Designing a nanobody against 4-hydroxy-4-methyl-2-oxoglutarate aldolase

The surface this nanobody covers is built from strands and neighbouring loops, where hydrophobic side chains lie among acidic residues and accessible backbone groups. It belongs to 4-hydroxy-4-methyl-2-oxoglutarate aldolase from unclassified Gammaproteobacteria.

Target sequence: MNTPDLSDKYPDKDFLLDFQSYSRIKSMHGQVSTVFCPDDNSLVREMLSEDGQQKILFVDGVKSENVALLGDNLVELAKENNWRGIIVNGRIRDAEIISKMDIAVFALGTCPRKSNKNNSGKKDIELLVDELTIKPNDWIYADINGILLSDSELEI

Starting nanobody: QVQLQESGGGLVQAGGSLRLSCAASGRIIDKYNHGWFRQAPGTEREFVAAIFPSGGPTYYADSVKGRFTISIDKAKNTVYLQMNSLKPEDTAVYYCAAFTIDNRRMQIQYWGQGTQVTVSS

Co-folded model of the target and the binder:
């Protein structure tokens, strides 16, 4: 069941828009882990280095256009460590390499500049994205139509 | 009843700085999330910045990122907005707000009365 079908079945669920799919995997769903990381992907690497337990990492870069928060090396790390996929509220790089990879990657766009490495940000916190909150272990349903948010697992 | 009072507005030249203060009555600093909004003539009130308490994340509108900083002084029961590198486009009435999250959305519980900021070119 895709996100339009889920929205029809659960018409009160909130959603995020403008995310694009950058890998071979065009859809995913699962529970989310969160990281807040303005222009610094140190904590993204730290989280992706741990066992992902088939969860989705939601990376909140606050829509920054200054740097990329994810490149091909971190996507490979996510695949190695059992992450289901990654959503970046911001920009990525190495899109030509990521486009061939078998793990879901969603982002707002691309940027060639690498991020800072100063260990700034916060892991495992409630995020505010487009005036909506996303909590650790919320359920996310993502495809090329959008990202649907739920406090609990939906029947698909 | 909670009341919020802004201060620190005024006239400033482009490139200058101002610090807005929002004094809260009662002990609401830890009970609520806090933010700043602004409204220019002929526009809707728009989001500027938010801070989640207990050292939580800060959020900014794209138009003010890197120039504005929101902070809290719990001992003084006060929320601040430090505004640097001001532009004429920042001219507005600035409102502080105390809010909760309900159904994933900001729900403003209290508004301040507003303070005028005017940035001349």
């Amino acid at each position: 069941m895709n996100t339009p079908d889920l929205s029809d079945k659960y018409p009160d669920k909130d959603f995020l828009l403008d995310f694009q799919s950058y890998s071979r995997i065009k859809s995913m769903h699962g529970q989310v882990s969160t990281v807040f990381c303005p222009d610094d992907n140190s904590l993204v690497r730290e989280m992706l280095s741990e066992d992902g337990q088939q969860k989705i990492l939601f990376v909140d870069g606050v829509k920054s256009e200054n740097v990329a928060l994810l490149g091909d090396n971190l996507v490979e790390l996510a695949k190695e460590n059992n992450w289901r996929g990654i959503i970046v509220n911001g920009r990525i790089r190495d899109a030509e390499i990521i486009s061939k990879m078998d793990i879901a990657v969603f982002a707002l766009g691309t940027c060639p500049r690498k991020s800072n490495k100063n260990n700034s940000g916060k892991k495992d916190i409630e995020l505010l994205v487009d005036e909506l909150t996303i909590k650790p272990n919320d359920w996310i349903y993502a495809d090329i139509n959008g990202i649907l948010l739920s406090d609990s697992e939906l029947e698909i | 009843q909670v009341q919020l009072q802004e201060s620190g507005g005024g006239l400033v030249q482009a490139g200058g700085s101002l610090r807005l203060s929002c004094a809260a009555s009662g002990r609401i600093i830890d009970k609520y999330n806090h933010g700043w909004f602004r409204q220019a003539p002929g526009t809707e009130r728009e989001f500027v910045a938010a801070i989640f308490p207990s050292g939580g994340p800060t959020y900014y509108a794209d138009s003010v990122k890197g120039r504005f900083t929101i902070s809290i002084d719990k001992a003084k029961n006060t929320v601040y907005l430090q505004m640097n590198s001001l532009k004429p486009e920042d001219t507005a009435v600035y409102y502080c707000a105390a809010f909760t999250i309900d159904n994933r959305r900001m729900q403003i519980q209290y508004w301040g009365q507003g303070t005028q900021v005017t940035v001349s070119s």

All structures and binding changes here are computed predictions, unconfirmed by measurement. Residues are numbered sequentially along each chain, without an antibody scheme.

The starting design is our first lead. From CDR2, its Phe52, Pro57 and Tyr59 cover a hydrophobic patch that includes target Phe36, Ile125 and Leu128. From CDR3, its Ile101, Arg104, Arg105 and Met106 meet the target around Leu128, Leu132 and Thr133. Each candidate is made from the current lead and compared with it.

1. With glutamine in place of Gly55 in CDR2 and isoleucine in place of Arg105 in CDR3, the nanobody is predicted to bind far worse. In the lead, the Gly55 backbone hydrogen-bonds to target Lys122, while Arg105 forms a salt bridge with target Asp14 and rests against Leu132. The candidate cannot be placed reliably on the target, and neither mutation can be blamed separately. Both are dropped.

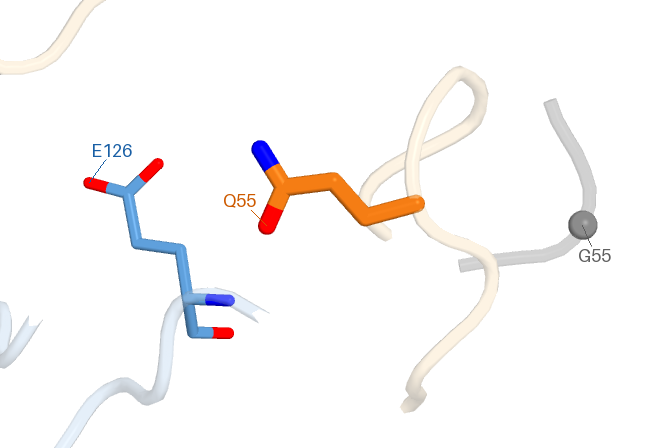
Glutamine in place of Gly55, overlaid on the earlier pose near target Glu126, with the old residue gray, the new one orange and target residues blue. Here and below, any dashes link polar atoms that lie close in one sampled model; the text goes by what most predictions agree on, which may be fewer bonds.

2. In silico, lysines in place of Arg104 and Arg105 should lower affinity sharply. The lead's Arg104 forms salt bridges with target Asp138 and Asp151 and hydrogen-bonds to the backbone of Thr133 and Ser150. No dependable pose shows what the lysines do, but since they preserve the charge, arginine's reach or its broad guanidinium group probably matters at one or both positions. The arginines stay.

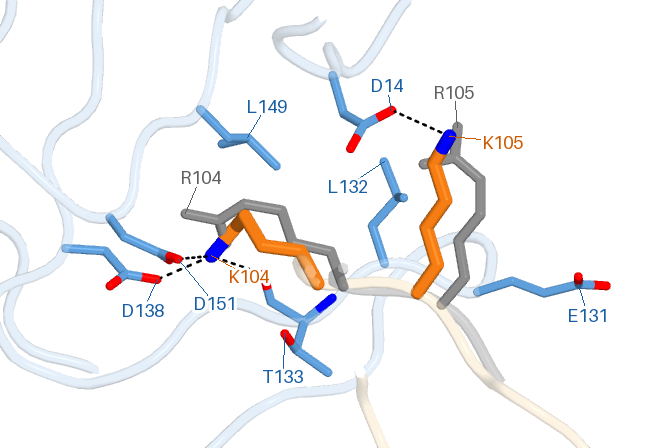
Lysines in place of Arg104 and Arg105, with target Asp14, Asp138 and Asp151.

3. Carrying alanine in place of Arg104, the binder is expected to attach much less firmly. Its bound position is uncertain, but a methyl group cannot reproduce arginine's salt bridges or its reach toward target Leu149. This single mutation suggests that the interface depends heavily on that side chain, and the lead keeps it.

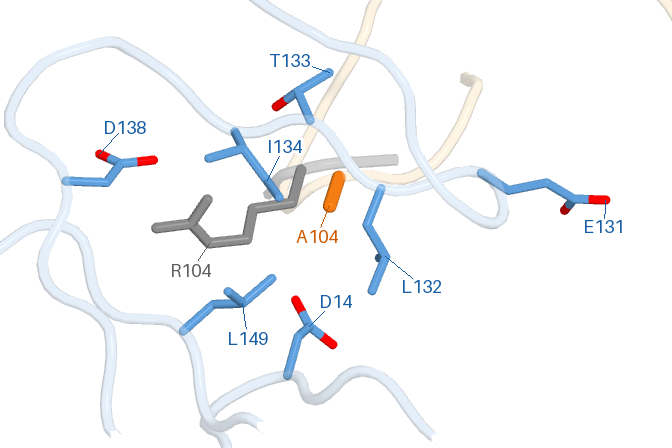
Alanine in place of Arg104, overlaid on the earlier pose near target Thr133, Asp138 and Leu149.

4. Introduced together, isoleucine in place of Tyr59 and lysine in place of Ile101 greatly impair predicted binding. Tyr59 lies against target Phe36, Val62, Leu127 and Leu128 and hydrogen-bonds to the Leu128 backbone, while Ile101 touches target Thr133. Losing tyrosine's ring and hydroxyl is a plausible cause, though with no trustworthy pose and a second mutation present, this is only an inference. Neither is kept.

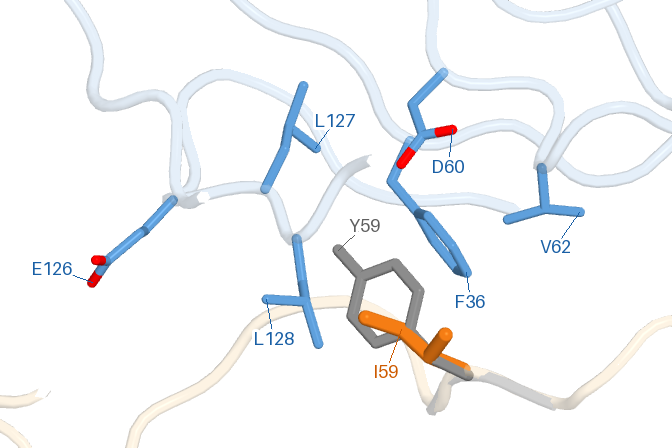
Isoleucine in place of Tyr59, overlaid on the earlier pose near target Phe36, Val62, Leu127 and Leu128.

5. The computed change in binding for tyrosine in place of Arg105 is a large decrease. The new contacts cannot be read with confidence, but a neutral ring cannot replace the salt bridge to target Asp14, which may account for the loss. The current lead stands.

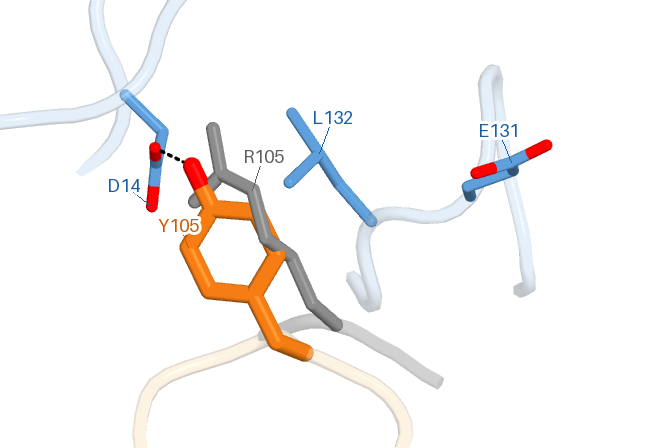
Tyrosine in place of Arg105, with target Asp14, Glu131 and Leu132.

6. With isoleucine in place of Met106 and proline in place of Ile108, both in CDR3, the nanobody is predicted to bind far better. Met106 rests on target Leu128, whereas the new isoleucine only grazes Leu128 and Glu131. Binder position 108 makes no lasting contact before or after, and framework Phe47 gains contact with target Glu131. These small differences hardly explain the gain. A branched side chain and a rigid proline might steady the loop, but their effects cannot be separated. This candidate becomes the current lead.

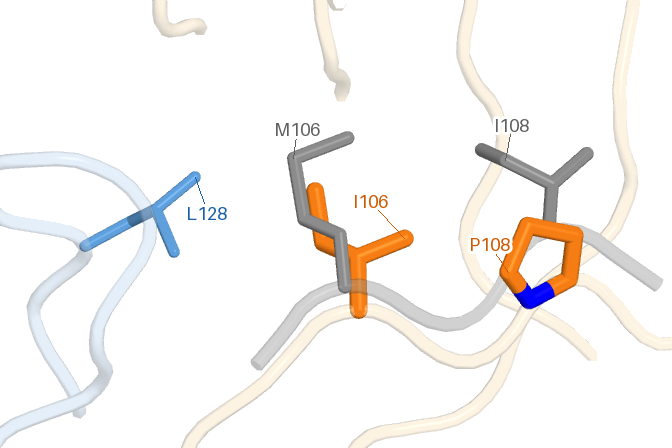
Isoleucine in place of Met106 and proline in place of Ile108, with target Leu128.

7. In silico, glutamine in place of Arg104 should lower affinity greatly. Glutamine keeps the hydrogen bonds to the target's Thr133 backbone and makes one to Asp138, but the salt bridges to Asp138 and Asp151 disappear. New contacts from binder Phe47, Phe52 and Tyr59 do not compensate, suggesting that this acidic site needs a charged partner. Arg104 stays.

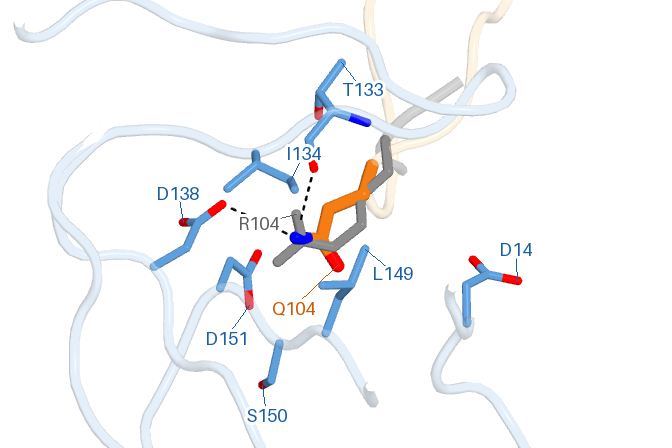
Glutamine in place of Arg104, with target Thr133, Asp138 and Asp151.

8. Carrying asparagine in place of Ile101 and threonine in place of Arg105, the binder is expected to attach less firmly. Asn101 still touches target Thr133 and adds a hydrogen bond to Glu126. Thr105, however, only brushes target Asp14, Glu131 and Leu132. The lost salt bridge and packing may outweigh the new bond, and neither mutation is carried forward.

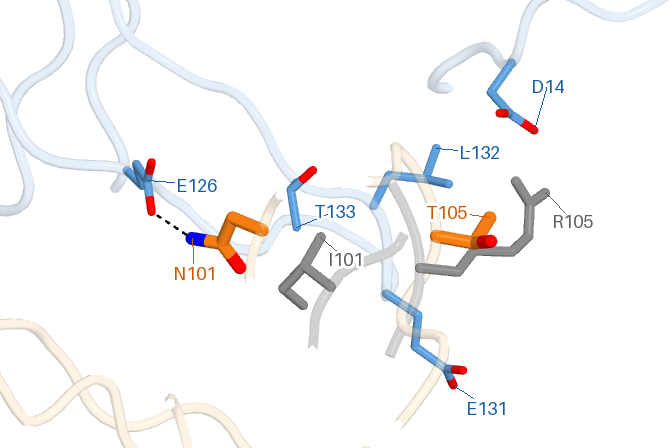
Asparagine in place of Ile101 and threonine in place of Arg105, with target Asp14, Glu126, Leu132 and Thr133.

9. Introduced alone, threonine in place of Ile101 improves predicted binding. Threonine preserves the contact with target Thr133, hydrogen-bonds to Glu126 and uses its backbone to bond to Lys135. Branched like isoleucine but bearing a hydroxyl, it seems better suited to these polar neighbours. Binder Tyr59 also gains a hydrogen bond to target Asp60. Binder Phe47 and Phe52 add packing, although they do so in candidates 7 and 8 too. Thr101 joins the current lead.

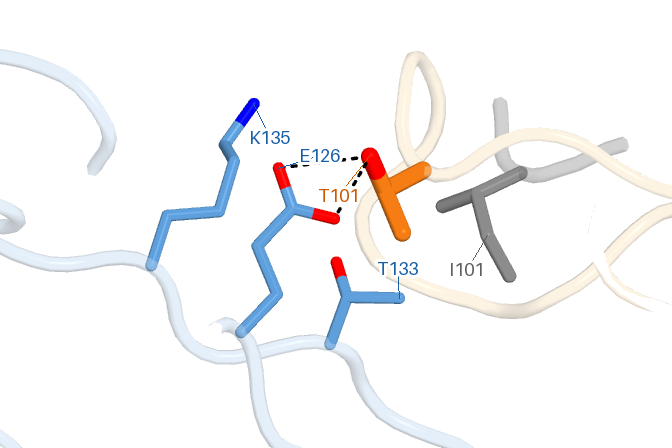
Threonine in place of Ile101, with target Glu126, Thr133 and Lys135.

10. The computed change for arginine in place of Tyr59 and phenylalanine in place of Arg105 is a steep fall in binding. No reliable complex emerges. One mutation puts a charge where a ring covers hydrophobic residues, and the other removes the charge paired with target Asp14. Either could be responsible, and both are discarded.

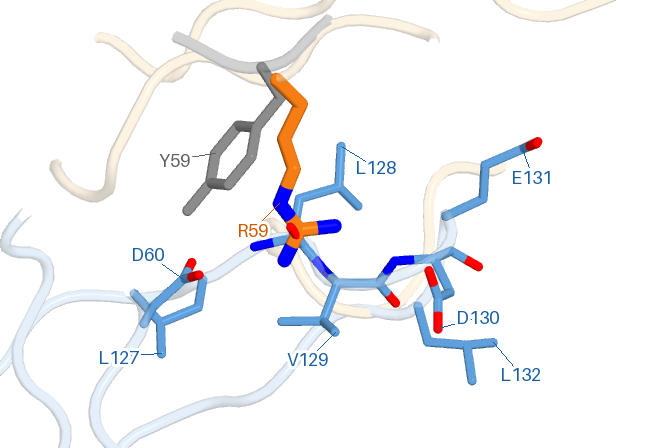
Arginine in place of Tyr59, overlaid on the earlier pose near target Asp60, Leu127 and Leu128.

11. With glutamine in place of Ser54 in CDR2 and histidine in place of Arg104, the nanobody is predicted to bind worse. Ser54 scarcely reaches target Lys122, and Gln54 finds no steady partner. His104 hydrogen-bonds to target Asp138 and the backbone of Thr133 and Asp151, but forms no salt bridges. Binder Tyr59 and Thr101 also lose their bonds to target Asp60 and Lys135, respectively. The lead is unchanged.

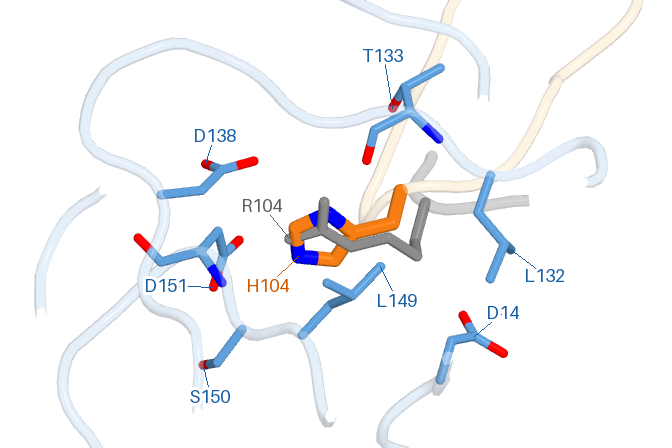
Histidine in place of Arg104, with target Thr133, Asp138 and Asp151.

12. In silico, histidine in place of Arg104 alone should lower affinity. Hydrogen bonds replace the salt bridges to target Asp138 and Asp151, and the bonds to target Asp60 and Lys135 are again lost. Shorter and usually neutral, histidine appears to be only a partial substitute, which could also explain candidate 11. The lead retains arginine.

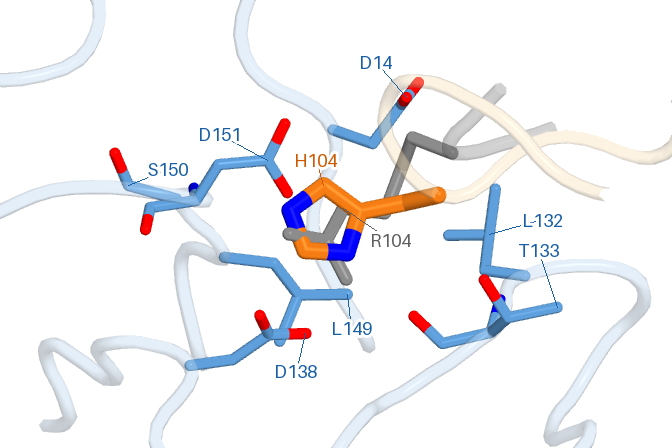
Histidine in place of Arg104, with target Asp138, Leu149, Ser150 and Asp151.

13. Carrying lysine in place of Thr58 in CDR2 and leucine in place of Arg105, the binder is expected to attach far less firmly. Lys58 gives up threonine's faint contact with target Phe36. Leu105 still lies against target Leu132 but cannot pair with Asp14. Hydrophobic contact alone seems insufficient here, though the lysine may share the blame. Both are dropped.

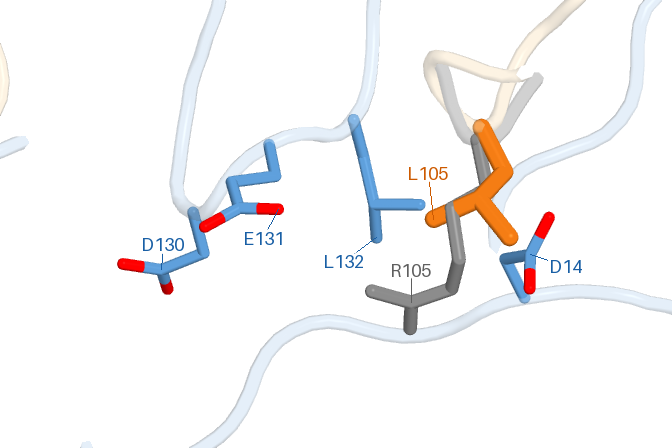
Leucine in place of Arg105, with target Asp14 and Leu132.

14. Introduced together, arginine in place of Ser54 and valine in place of Ile106 leave predicted binding about the same. Arg54 turns a glancing contact with target Lys122 into a hydrogen bond, but through its backbone. In the current lead, Ile106 now sits against target Leu128 and Glu131 and pairs backbone to backbone with Glu131. Valine does likewise, so the smaller branched residue appears adequate. With no clear gain, the lead stays.

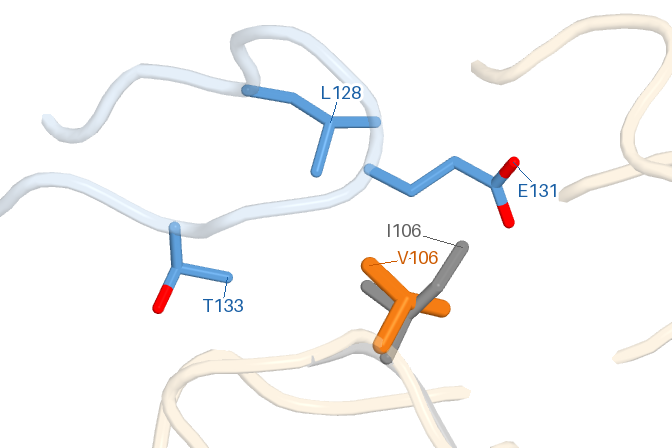
Valine in place of Ile106, with target Leu128, Glu131 and Thr133.

15. The computed change in binding for asparagine in place of Pro57, in CDR2, is an increase. Asparagine keeps proline's contacts with target Phe36 and Ile125 and adds a hydrogen bond to the Glu126 backbone. Binder Thr101 also settles against target Lys135. The gain plausibly comes from adding a hydrogen-bond donor, which proline lacks, without sacrificing packing. The mutation is kept.

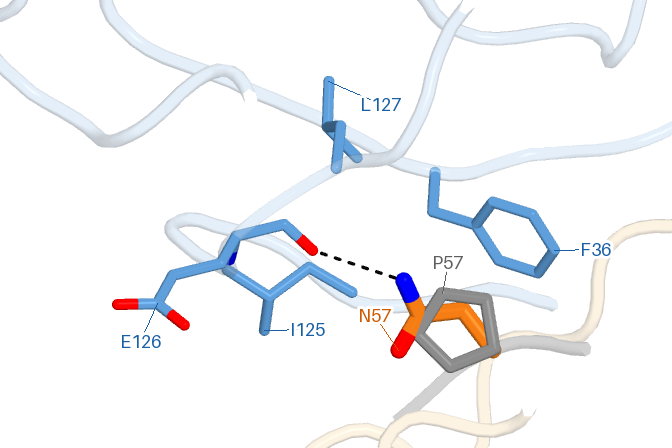
Asparagine in place of Pro57, with target Phe36, Ile125 and Glu126.

Candidate 15 is the best design overall. It carries Asn57, Thr101, Ile106 and Pro108, has a confidently modelled interface, and is predicted to bind far better than the starting nanobody.

Final sequence: QVQLQESGGGLVQAGGSLRLSCAASGRIIDKYNHGWFRQAPGTEREFVAAIFPSGGNTYYADSVKGRFTISIDKAKNTVYLQMNSLKPEDTAVYYCAAFTTDNRRIQPQYWGQGTQVTVSS

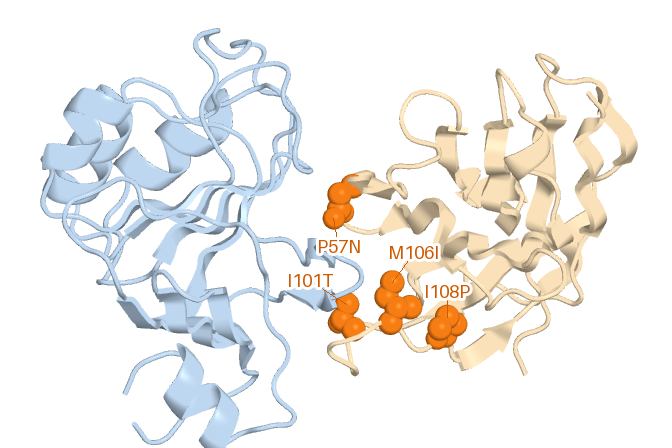
The whole final complex, with the target pale blue, the binder pale orange and side chains that differ from the start as orange spheres.

The predictions favor a binder that keeps arginine at 104, facing target Asp138 and Asp151, and at 105, facing target Asp14. Every candidate that replaces either fares worse, even with lysine at both. Over the hydrophobic patch, the favored design presents aromatic Phe47, Phe52 and Tyr59, although the phenylalanines are never varied and the tyrosine is changed only alongside other mutations.

Near target Glu126, the predictions favor compact polar side chains that add hydrogen bonds while preserving packing: asparagine at binder position 57 and threonine at 101. They also favor isoleucine at 106 together with proline at 108, with valine apparently tolerated at 106. Above all, they argue against trading the arginines' salt bridges for neutral hydrogen bonds or hydrophobic contact.